The starting design was a 64-residue, three-helix minibinder lying against a mostly helical surface of the biliverdin-producing heme oxygenase from an uncultured Tateyamaria species.

Target sequence: MRDTFRTVLRRATHDDHERVDHMLSQLDITDHGGFGQFLGIHSTCFQAMRDATPEPSIAHAALSDMLLRIGQDLEKLSESAIVGEVPTLAPVDPLALDYVLEGSRLGTRVLKTQWMETADARVTQADRYFSMVTDAGRWREVCETLSAIDPQSPRATAIIADARALFEMFYTVSKTRIQPTDACPHRAPDA

Starting binder: MTQEELRKRIAEIMQEFIKNGKFSEKDNKLLDKLVREARKQYREENPGKPSKYLLFWVFFELLD

Predicted complex (target, then binder):
């Protein structure tokens, strides 16, 4: 029996996903500083994704809402410091972008429980991002659309490559922010 | 329960949420309980580590 393309995509991006998850897990999102870094990383990456998304679209509207919420929270945290330069993404397949975007929105439901354990009133009051309603319907629609893709098609290959590039962006931005001395890609021989 | 077992239980609740399109109140509370248990267990298994929290699923991934 053949796996659906949604399953193929998940397996093809599993290691990329795990790398990002482990890098960001170094942040304590119940702490004022860690939450600010978390939000800044997401703001940087979501700006790059929105820049690569056509207007109008469901993805562009979702990214705009998320960016507005992040900006409001960063202002309340007094963490308006620049997160870093926003990368320029090459054009990506809209399904790859939707997969990564809607996966992040679903994952936010699990992160919210951890965030809610904060004892810091500044973190509690910066609640715009985690007040976003989780929409399982969008994720289901994205997965259904992906499942209709022929896994052997050139488009399937492009979607995998584009999703991996999006995860790589999250990893690189996260690593640069969290471990700036270890994020020195221009000096590979010095490792 | 191990971190892996708790992650699996959490994934199962999220899969039901995706299938049904909504959380029941009971499932929503169970999800919160399991996430809190996973974090509590992490701290117990890693004594002396900083008070940083282990983040689950920055990006959602189904276990199937």
């Amino acid at each position: 029996m053949r796996d659906t393309f949604r399953t193929v995509l998940r397996r093809a991006t599993h290691d990329d996903h795990e790398r990002v998850d482990h890098m960001l897990s170094q942040l304590d999102i119940t702490d004022h500083g860690g939450f600010g870094q978390f939000l800044g990383i997401h703001s940087t990456c979501f700006q790059a994704m929105r820049d690569a998304t056509p207007e109008p679209s469901i993805a562009h509207a979702a990214l705009s809402d998320m960016l507005l919420r992040i900006g409001q929270d960063l202002e309340k945290l007094s963490e308006s410091a620049i997160v870093g330069e926003v990368p320029t993404l090459a054009p990506v397949d809209p399904l790859a972008l939707d997969y990564v975007l809607e996966g992040s929105r679903l994952g936010t439901r699990v992160l919210k429980t951890q965030w809610m354990e904060t004892a810091d009133a500044r973190v509690t009051q910066a609640d715009r991002y985690f007040s976003m309603v989780t929409d399982a319907g969008r994720w289901r629609e994205v997965c259904e659309t992906l499942s209709a893709i022929d896994p052997q098609s050139p488009r399937a290959t492009a979607i995998i490559a584009d999703a991996r590039a999006l995860f790589e962006m999250f990893y690189t931005v996260s690593k640069t922010r969290i471990q700036p001395t270890d994020a020195c890609p221009h000096r590979a021989p010095d490792a | 329960m191990t971190q892996e077992e708790l992650r699996k239980r959490i994934a199962e609740i999220m899969q039901e949420f995706i299938k049904n399109g909504k959380f029941s109140e009971k499932d929503n509370k169970l999800l919160d309980k399991l996430v809190r248990e996973a974090r509590k267990q992490y701290r117990e298994e890693n004594p002396g580590k900083p008070s940083k929290y282990l983040l689950f699923w920055v990006f959602f991934e189904l276990l199937d």

Binder helix 1 placed Phe17 and Ile18 against target Leu106, while helix 2 ran along target Arg109, Thr113 and Glu117. Helix 3 supplied much of the hydrophobic contact through Leu55, Phe59 and Phe60, and the binder's terminal Asp64 paired with target Arg6 and Arg10. All structures and binding outcomes here were computed, not measured.

## Candidate 1: Arg39Lys and Phe56Ile

Binder Arg39 formed a salt bridge with target Glu117, and Phe56 rested on target Val110. Replacing both left predicted affinity about the same. Lys39 only grazed target Gln114 and Ile56 target Asp21, suggesting that neither original contact was essential.

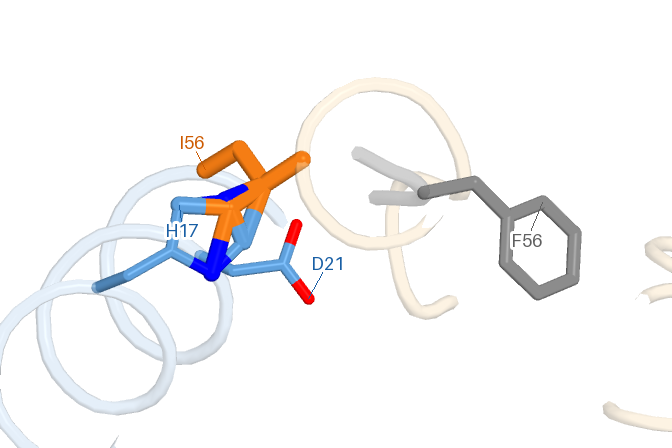
Phe56Ile near target His17 and Asp21, with the old side chain gray, the new one orange and target residues blue. Here and below, any dashes link polar atoms that lie close in one sampled model; some don't hold up in repeat predictions, and the text doesn't count them.

## Candidate 2: Lys52Asn

Lys52, in the binder loop before helix 3, lay against target Asp28. The predicted effect of asparagine was neutral. It hydrogen-bonded to target Gln114 and the Leu27 backbone, but losses elsewhere, including binder Phe60's contact with target Trp139, may have offset that gain.

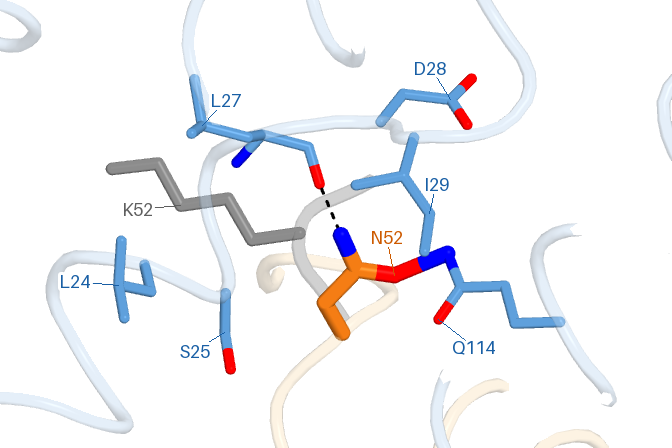
Lys52Asn among target Ser25, Leu27, Asp28 and Gln114.

## Candidate 3: Met14Trp

Met14 in binder helix 1 only just reached target Leu106 and Val110. Tryptophan there was expected to reduce affinity. It packed against both and against target Arg109, but helix 2 lost packing with target Thr113 and Glu117. The bulky indole may have disturbed its neighbors.

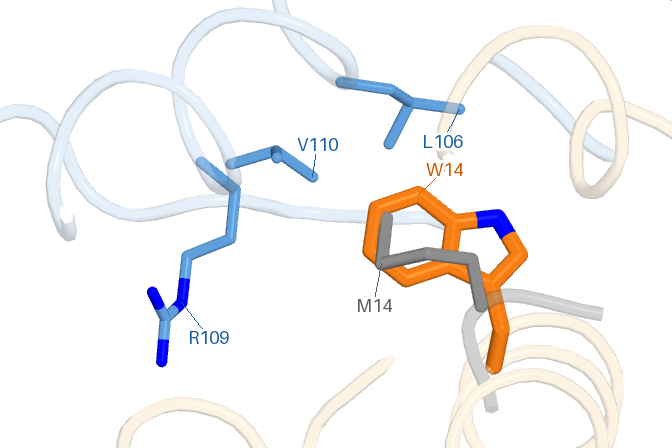
Met14Trp beside target Leu106, Arg109 and Val110.

## Candidate 4: Ile18Leu and Leu55Ile

Binder Ile18 touched target Leu106, Trp139 and Arg140, while Leu55 nestled among target Leu24, Ser25, Ile29 and Leu111. The substitutions were predicted to destabilize the complex. Leu18 preserved its position's contacts, whereas Ile55 met only target Val110. Poor fit of the beta-branched isoleucine seemed the likelier cause, though neither change was tested alone.

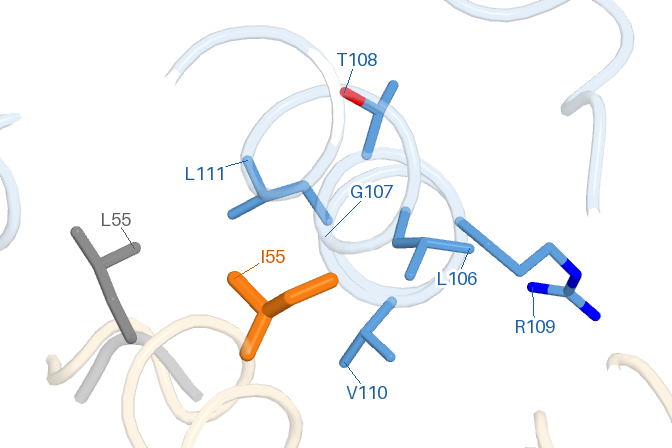
Leu55Ile alongside the target stretch from Leu106 to Leu111.

## Candidate 5: Phe23Val and Phe60Ile

Binder Phe23 leaned on target Arg109, and Phe60 contacted target Gly103, Leu106 and Trp139. The predicted effect was negative. Val23 made no lasting contact, and Ile60 lost both target Leu106 and a backbone hydrogen bond to Gly103. The smaller side chains probably could not cover what the rings had.

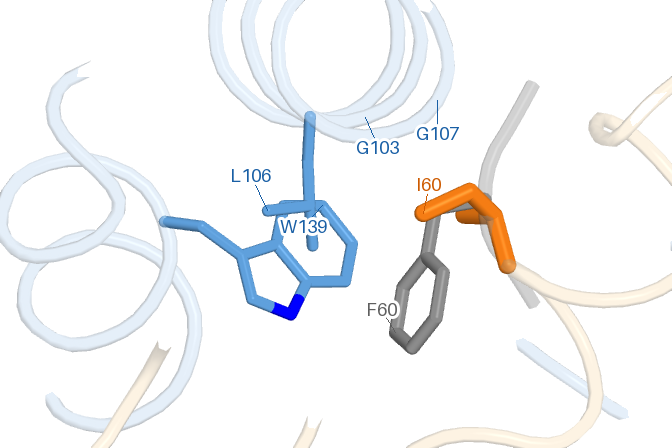
Phe60Ile with target Gly103, Leu106, Gly107 and Trp139.

## Candidate 6: Val35Leu and Asp64Tyr

Val35 in binder helix 2 touched target Thr113, and Asp64 bridged to target Arg6 and Arg10. Together the substitutions were expected to reduce affinity. The binder shifted, with Leu35 adding target Val110 and Tyr64 meeting target Arg10, His17 and Tyr99. The new packing may not have repaid the lost salt bridges.

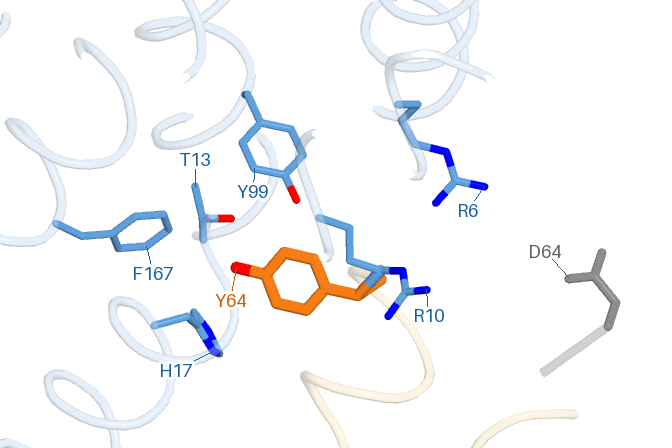
Asp64Tyr near target Arg6, Arg10, His17 and Tyr99.

## Candidate 7: Lys52Asn and Trp57Phe

Binder Lys52 touched target Asp28, while Trp57 lay on target Val110 and bonded through its backbone to Asp21. Predicted stability hardly moved. Asn52 hydrogen-bonded to target Ser25, Leu27 and Gln114, but Phe57 merely brushed target Asp21, so gains and losses may have balanced.

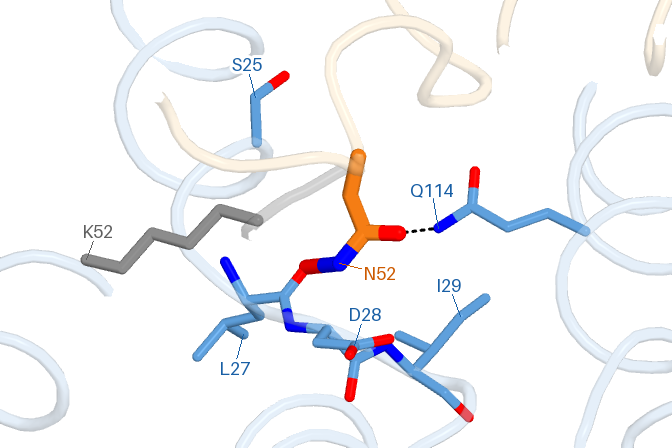
Lys52Asn with target Ser25, Leu27, Asp28 and Gln114.

## Candidate 8: Val35Trp

Binder Val35 sat against target Thr113. Tryptophan in its place was predicted to destabilize the complex. The ring also reached target Gln114, but binder Asp32 lost its hold on target Thr113, and Arg36 its packing against target Glu117. Crowding along helix 2 was a plausible reason.

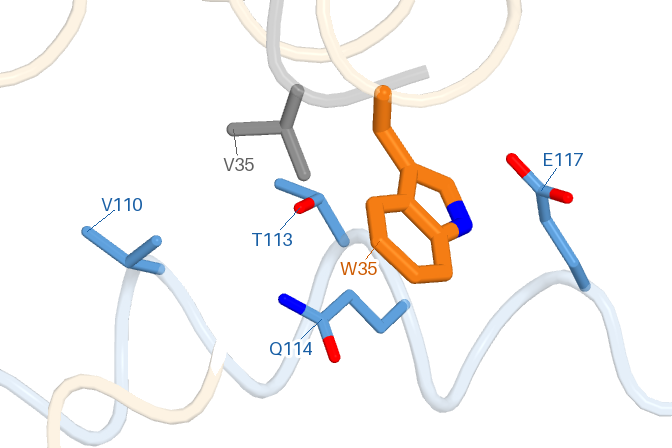
Val35Trp facing target Val110, Thr113, Gln114 and Glu117.

## Candidate 9: Arg7Tyr and Leu55Tyr

Binder Arg7 had no persistent target contact, and Leu55 occupied the patch around target Leu24 and Leu111. No appreciable change in affinity was expected. Tyr7 stayed out of the interface, while Tyr55 lost target Ser25 and Ile29 but kept both leucines, which perhaps sufficed.

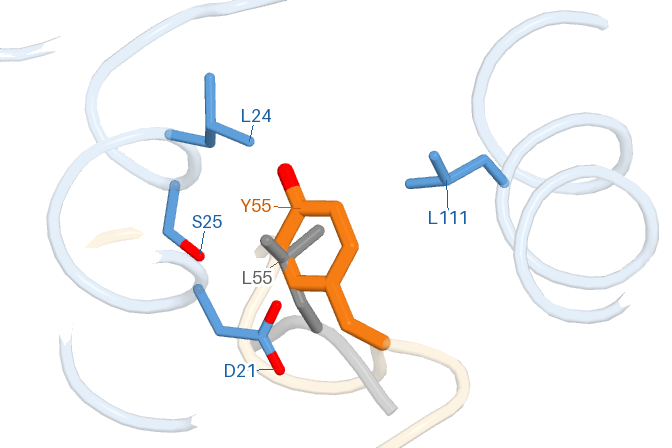
Leu55Tyr near target Asp21, Leu24, Ser25 and Leu111.

## Candidate 10: Met14Phe

The current lead was still the starting design, whose Met14 skimmed target Leu106 and Val110. Phenylalanine was expected to enhance affinity, and this candidate became the current lead. Phe14 packed against target Leu106, Arg109 and Val110, although binder Trp57 and Val58 lost their backbone bonds to target Asp21. It reached the same residues as tryptophan had without costing helix 2 its contacts, suggesting that the smaller ring fitted better.

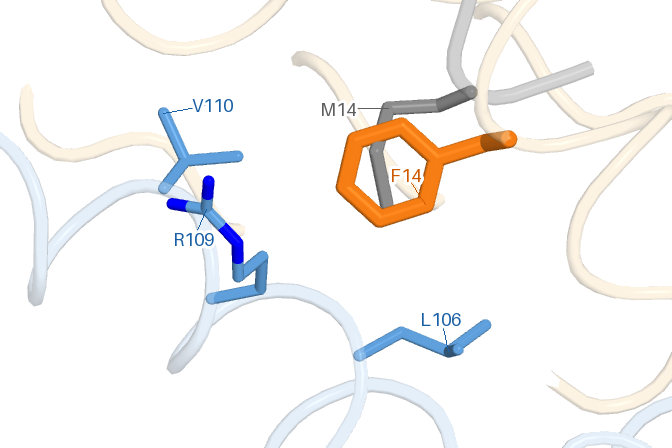
Met14Phe beside target Leu106, Arg109 and Val110.

## Candidate 11: Leu55Val and Phe60Glu

In the current lead's model, binder helix 3 sat differently, with Leu55 only grazing target Asp21 and Gly107, and Phe60 target Arg10 and His14. Substituting both had a neutral predicted effect. Val55 met target Gly107 and Leu111, while Glu60 formed a salt bridge with target Arg10 and a hydrogen bond to His14. The cost of stripping water from the glutamate may have cancelled the benefit.

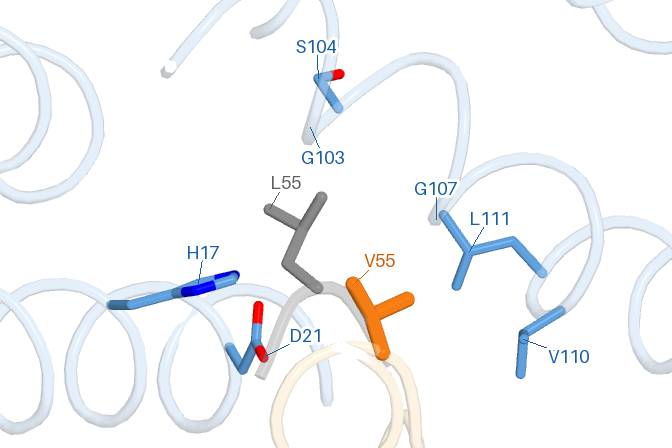
Leu55Val with target Asp21, Gly107, Val110 and Leu111.

## Candidate 12: Leu54Tyr and Leu55Val

Binder Leu54 rested on target Val110, next to the loosely engaged Leu55. The complex was predicted to be about as stable as before. Tyr54 made only glancing contacts, and Val55 bonded to target Asp21 through its backbone. Neither side chain appeared to add firm packing.

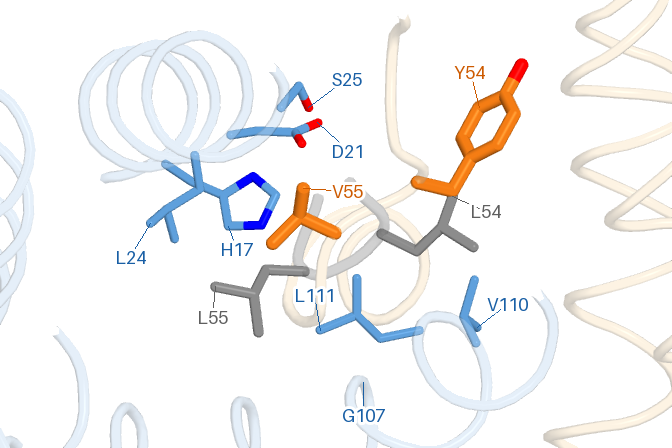
Leu54Tyr and Leu55Val near target Asp21, Val110 and Leu111.

## Candidate 13: Lys52Glu and Leu55Tyr

Binder Lys52 lightly touched target Asp21 and Ser25, as Leu55 did target Asp21 and Gly107. The pair was predicted to stabilize the complex, and both joined Phe14 in the current lead. Tyr55 settled among target Leu24, His42, Ser104, Gly107 and Leu111, hydrogen-bonding to His42, while binder Phe56 gained target Phe167 and Phe170.

Since Glu52 sat near the like-charged target Asp21, tyrosine's ring and hydroxyl seemed the likelier source of the gain. That was not isolated, however, and Tyr55 had brought no predicted gain in candidate 9's different background.

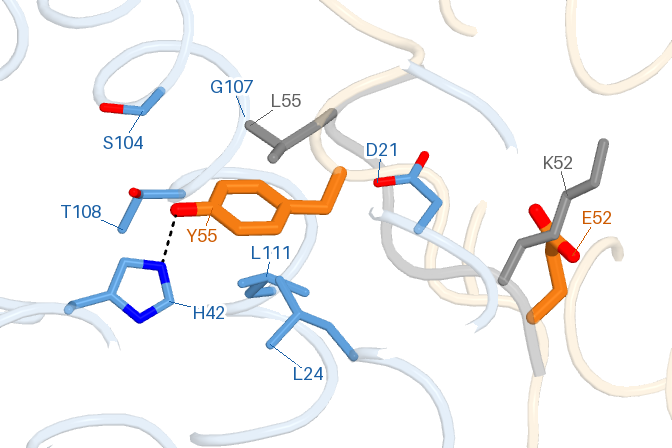
Leu55Tyr and Lys52Glu with target Asp21, Leu24, His42, Ser104 and Leu111.

## Candidate 14: Ser51Lys and Leu63Gln

Binder Ser51 made a backbone hydrogen bond to target Ser25. Leu63 made one to target Arg6 and packed against Leu9, Arg10 and Tyr99. The predicted effect was negative. Lys51 gained a salt bridge with target Asp28, but Gln63 retained only target Arg10, probably because a polar amide suited this nonpolar contact poorly.

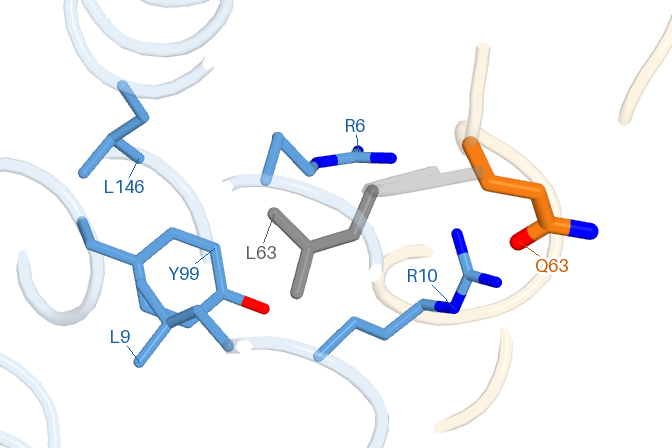
Leu63Gln near target Arg6, Leu9, Arg10 and Tyr99.

## Candidate 15: Tyr53Arg

Tyr53 in the binder loop covered target Leu24, Ser25 and Leu111 and hydrogen-bonded to the Leu27 backbone. Arginine was expected to reduce affinity. It found no stable partner, and binder Phe56 lost target Phe167 and Phe170. The tyrosine had probably helped seat helix 3 as well as anchoring the loop.

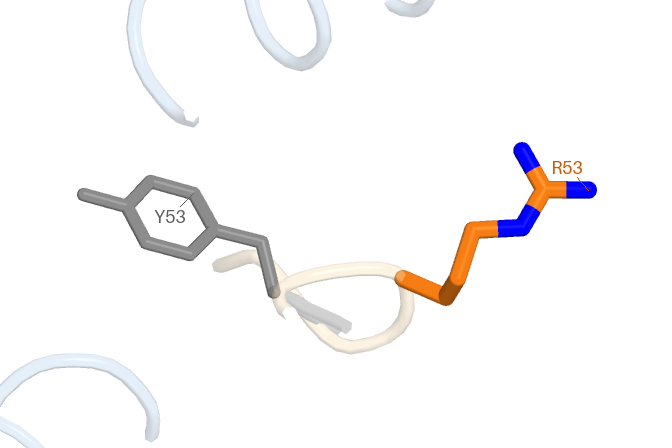
Tyr53Arg, with no target residue close enough to be drawn.

## Candidate 16: Glu52Leu and Leu63Gln

Binder Glu52 lay near target Asp21, and Leu63 against target Leu9, Arg10 and Tyr99. This combination was predicted to destabilize the complex. Leu52 just brushed target Ser25, and Gln63 had no lasting contact. Relieving the charge repulsion apparently did not make up for the packing lost at position 63.

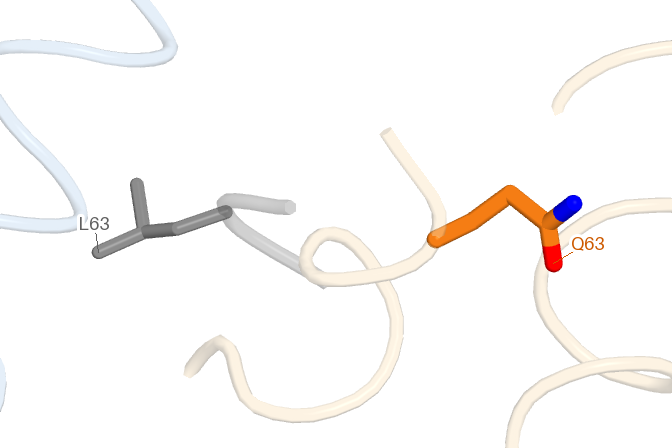
Leu63Gln, with no target residue within drawing distance.

## Candidate 17: Val35Ile and Tyr53Arg

Binder Val35 touched target Val110 and Thr113, while Tyr53 lay over target Leu24, Ser25 and Leu111. The substitutions were expected to reduce affinity. Ile35 kept the same partners and Arg53 formed a salt bridge with target Glu18, but binder Tyr55 and Phe56 lost some packing. As in candidate 15, removing the aromatic ring was the probable cause.

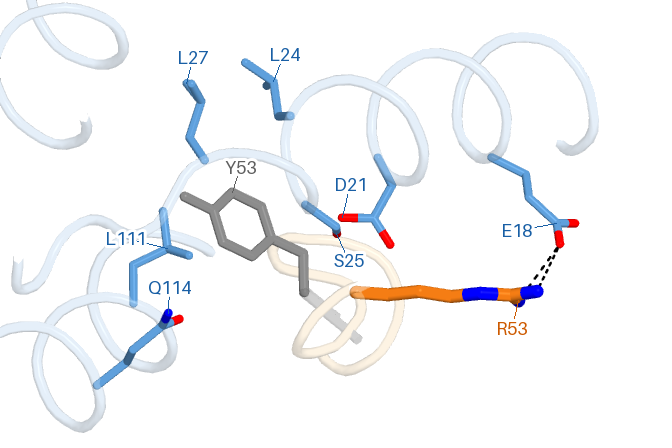
Tyr53Arg among target Glu18, Leu24, Ser25 and Leu111.

## The final design and what the target favored

The best design was candidate 13, carrying Met14Phe, Lys52Glu and Leu55Tyr. Relative to the start, their combined predicted effect was strongly positive, and the interface was modelled with confidence.

Final binder: MTQEELRKRIAEIFQEFIKNGKFSEKDNKLLDKLVREARKQYREENPGKPSEYLYFWVFFELLD

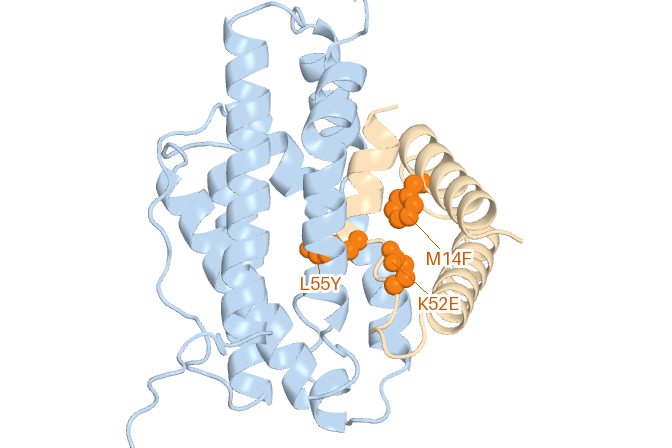
The final complex, with the target pale blue, the binder pale orange, and the Met14Phe, Lys52Glu and Leu55Tyr side chains as orange spheres.

The predictions favored well-fitted aromatic side chains. Binder position 14 suited phenylalanine against target Arg109 and Val110. Tyrosines at 53 and 55 covered target Leu24 and Leu111 while hydrogen-bonding to the Leu27 backbone and His42, respectively. Binder position 63 favored hydrophobic leucine against target Leu9 and Tyr99.

In the final model, binder Phe17, Ile18, Phe56, Phe59 and Phe60 extended this packing, and Asp32, Arg36 and Glu61 supplied opposite charges to target Arg109, Glu117 and Arg10, though none was tested alone. Binder position 52 appeared tolerant of different polar residues.

The predictions argued against tryptophan at binder positions 14 and 35 and arginine at 53. With less certainty, because the substitutions came in pairs, they also disfavored glutamine at 63, isoleucine at 55, shrinking Phe23 and Phe60 together, and removing the charge at 64. Extra contacts alone did not ensure higher predicted affinity, particularly when neighboring residues lost their packing.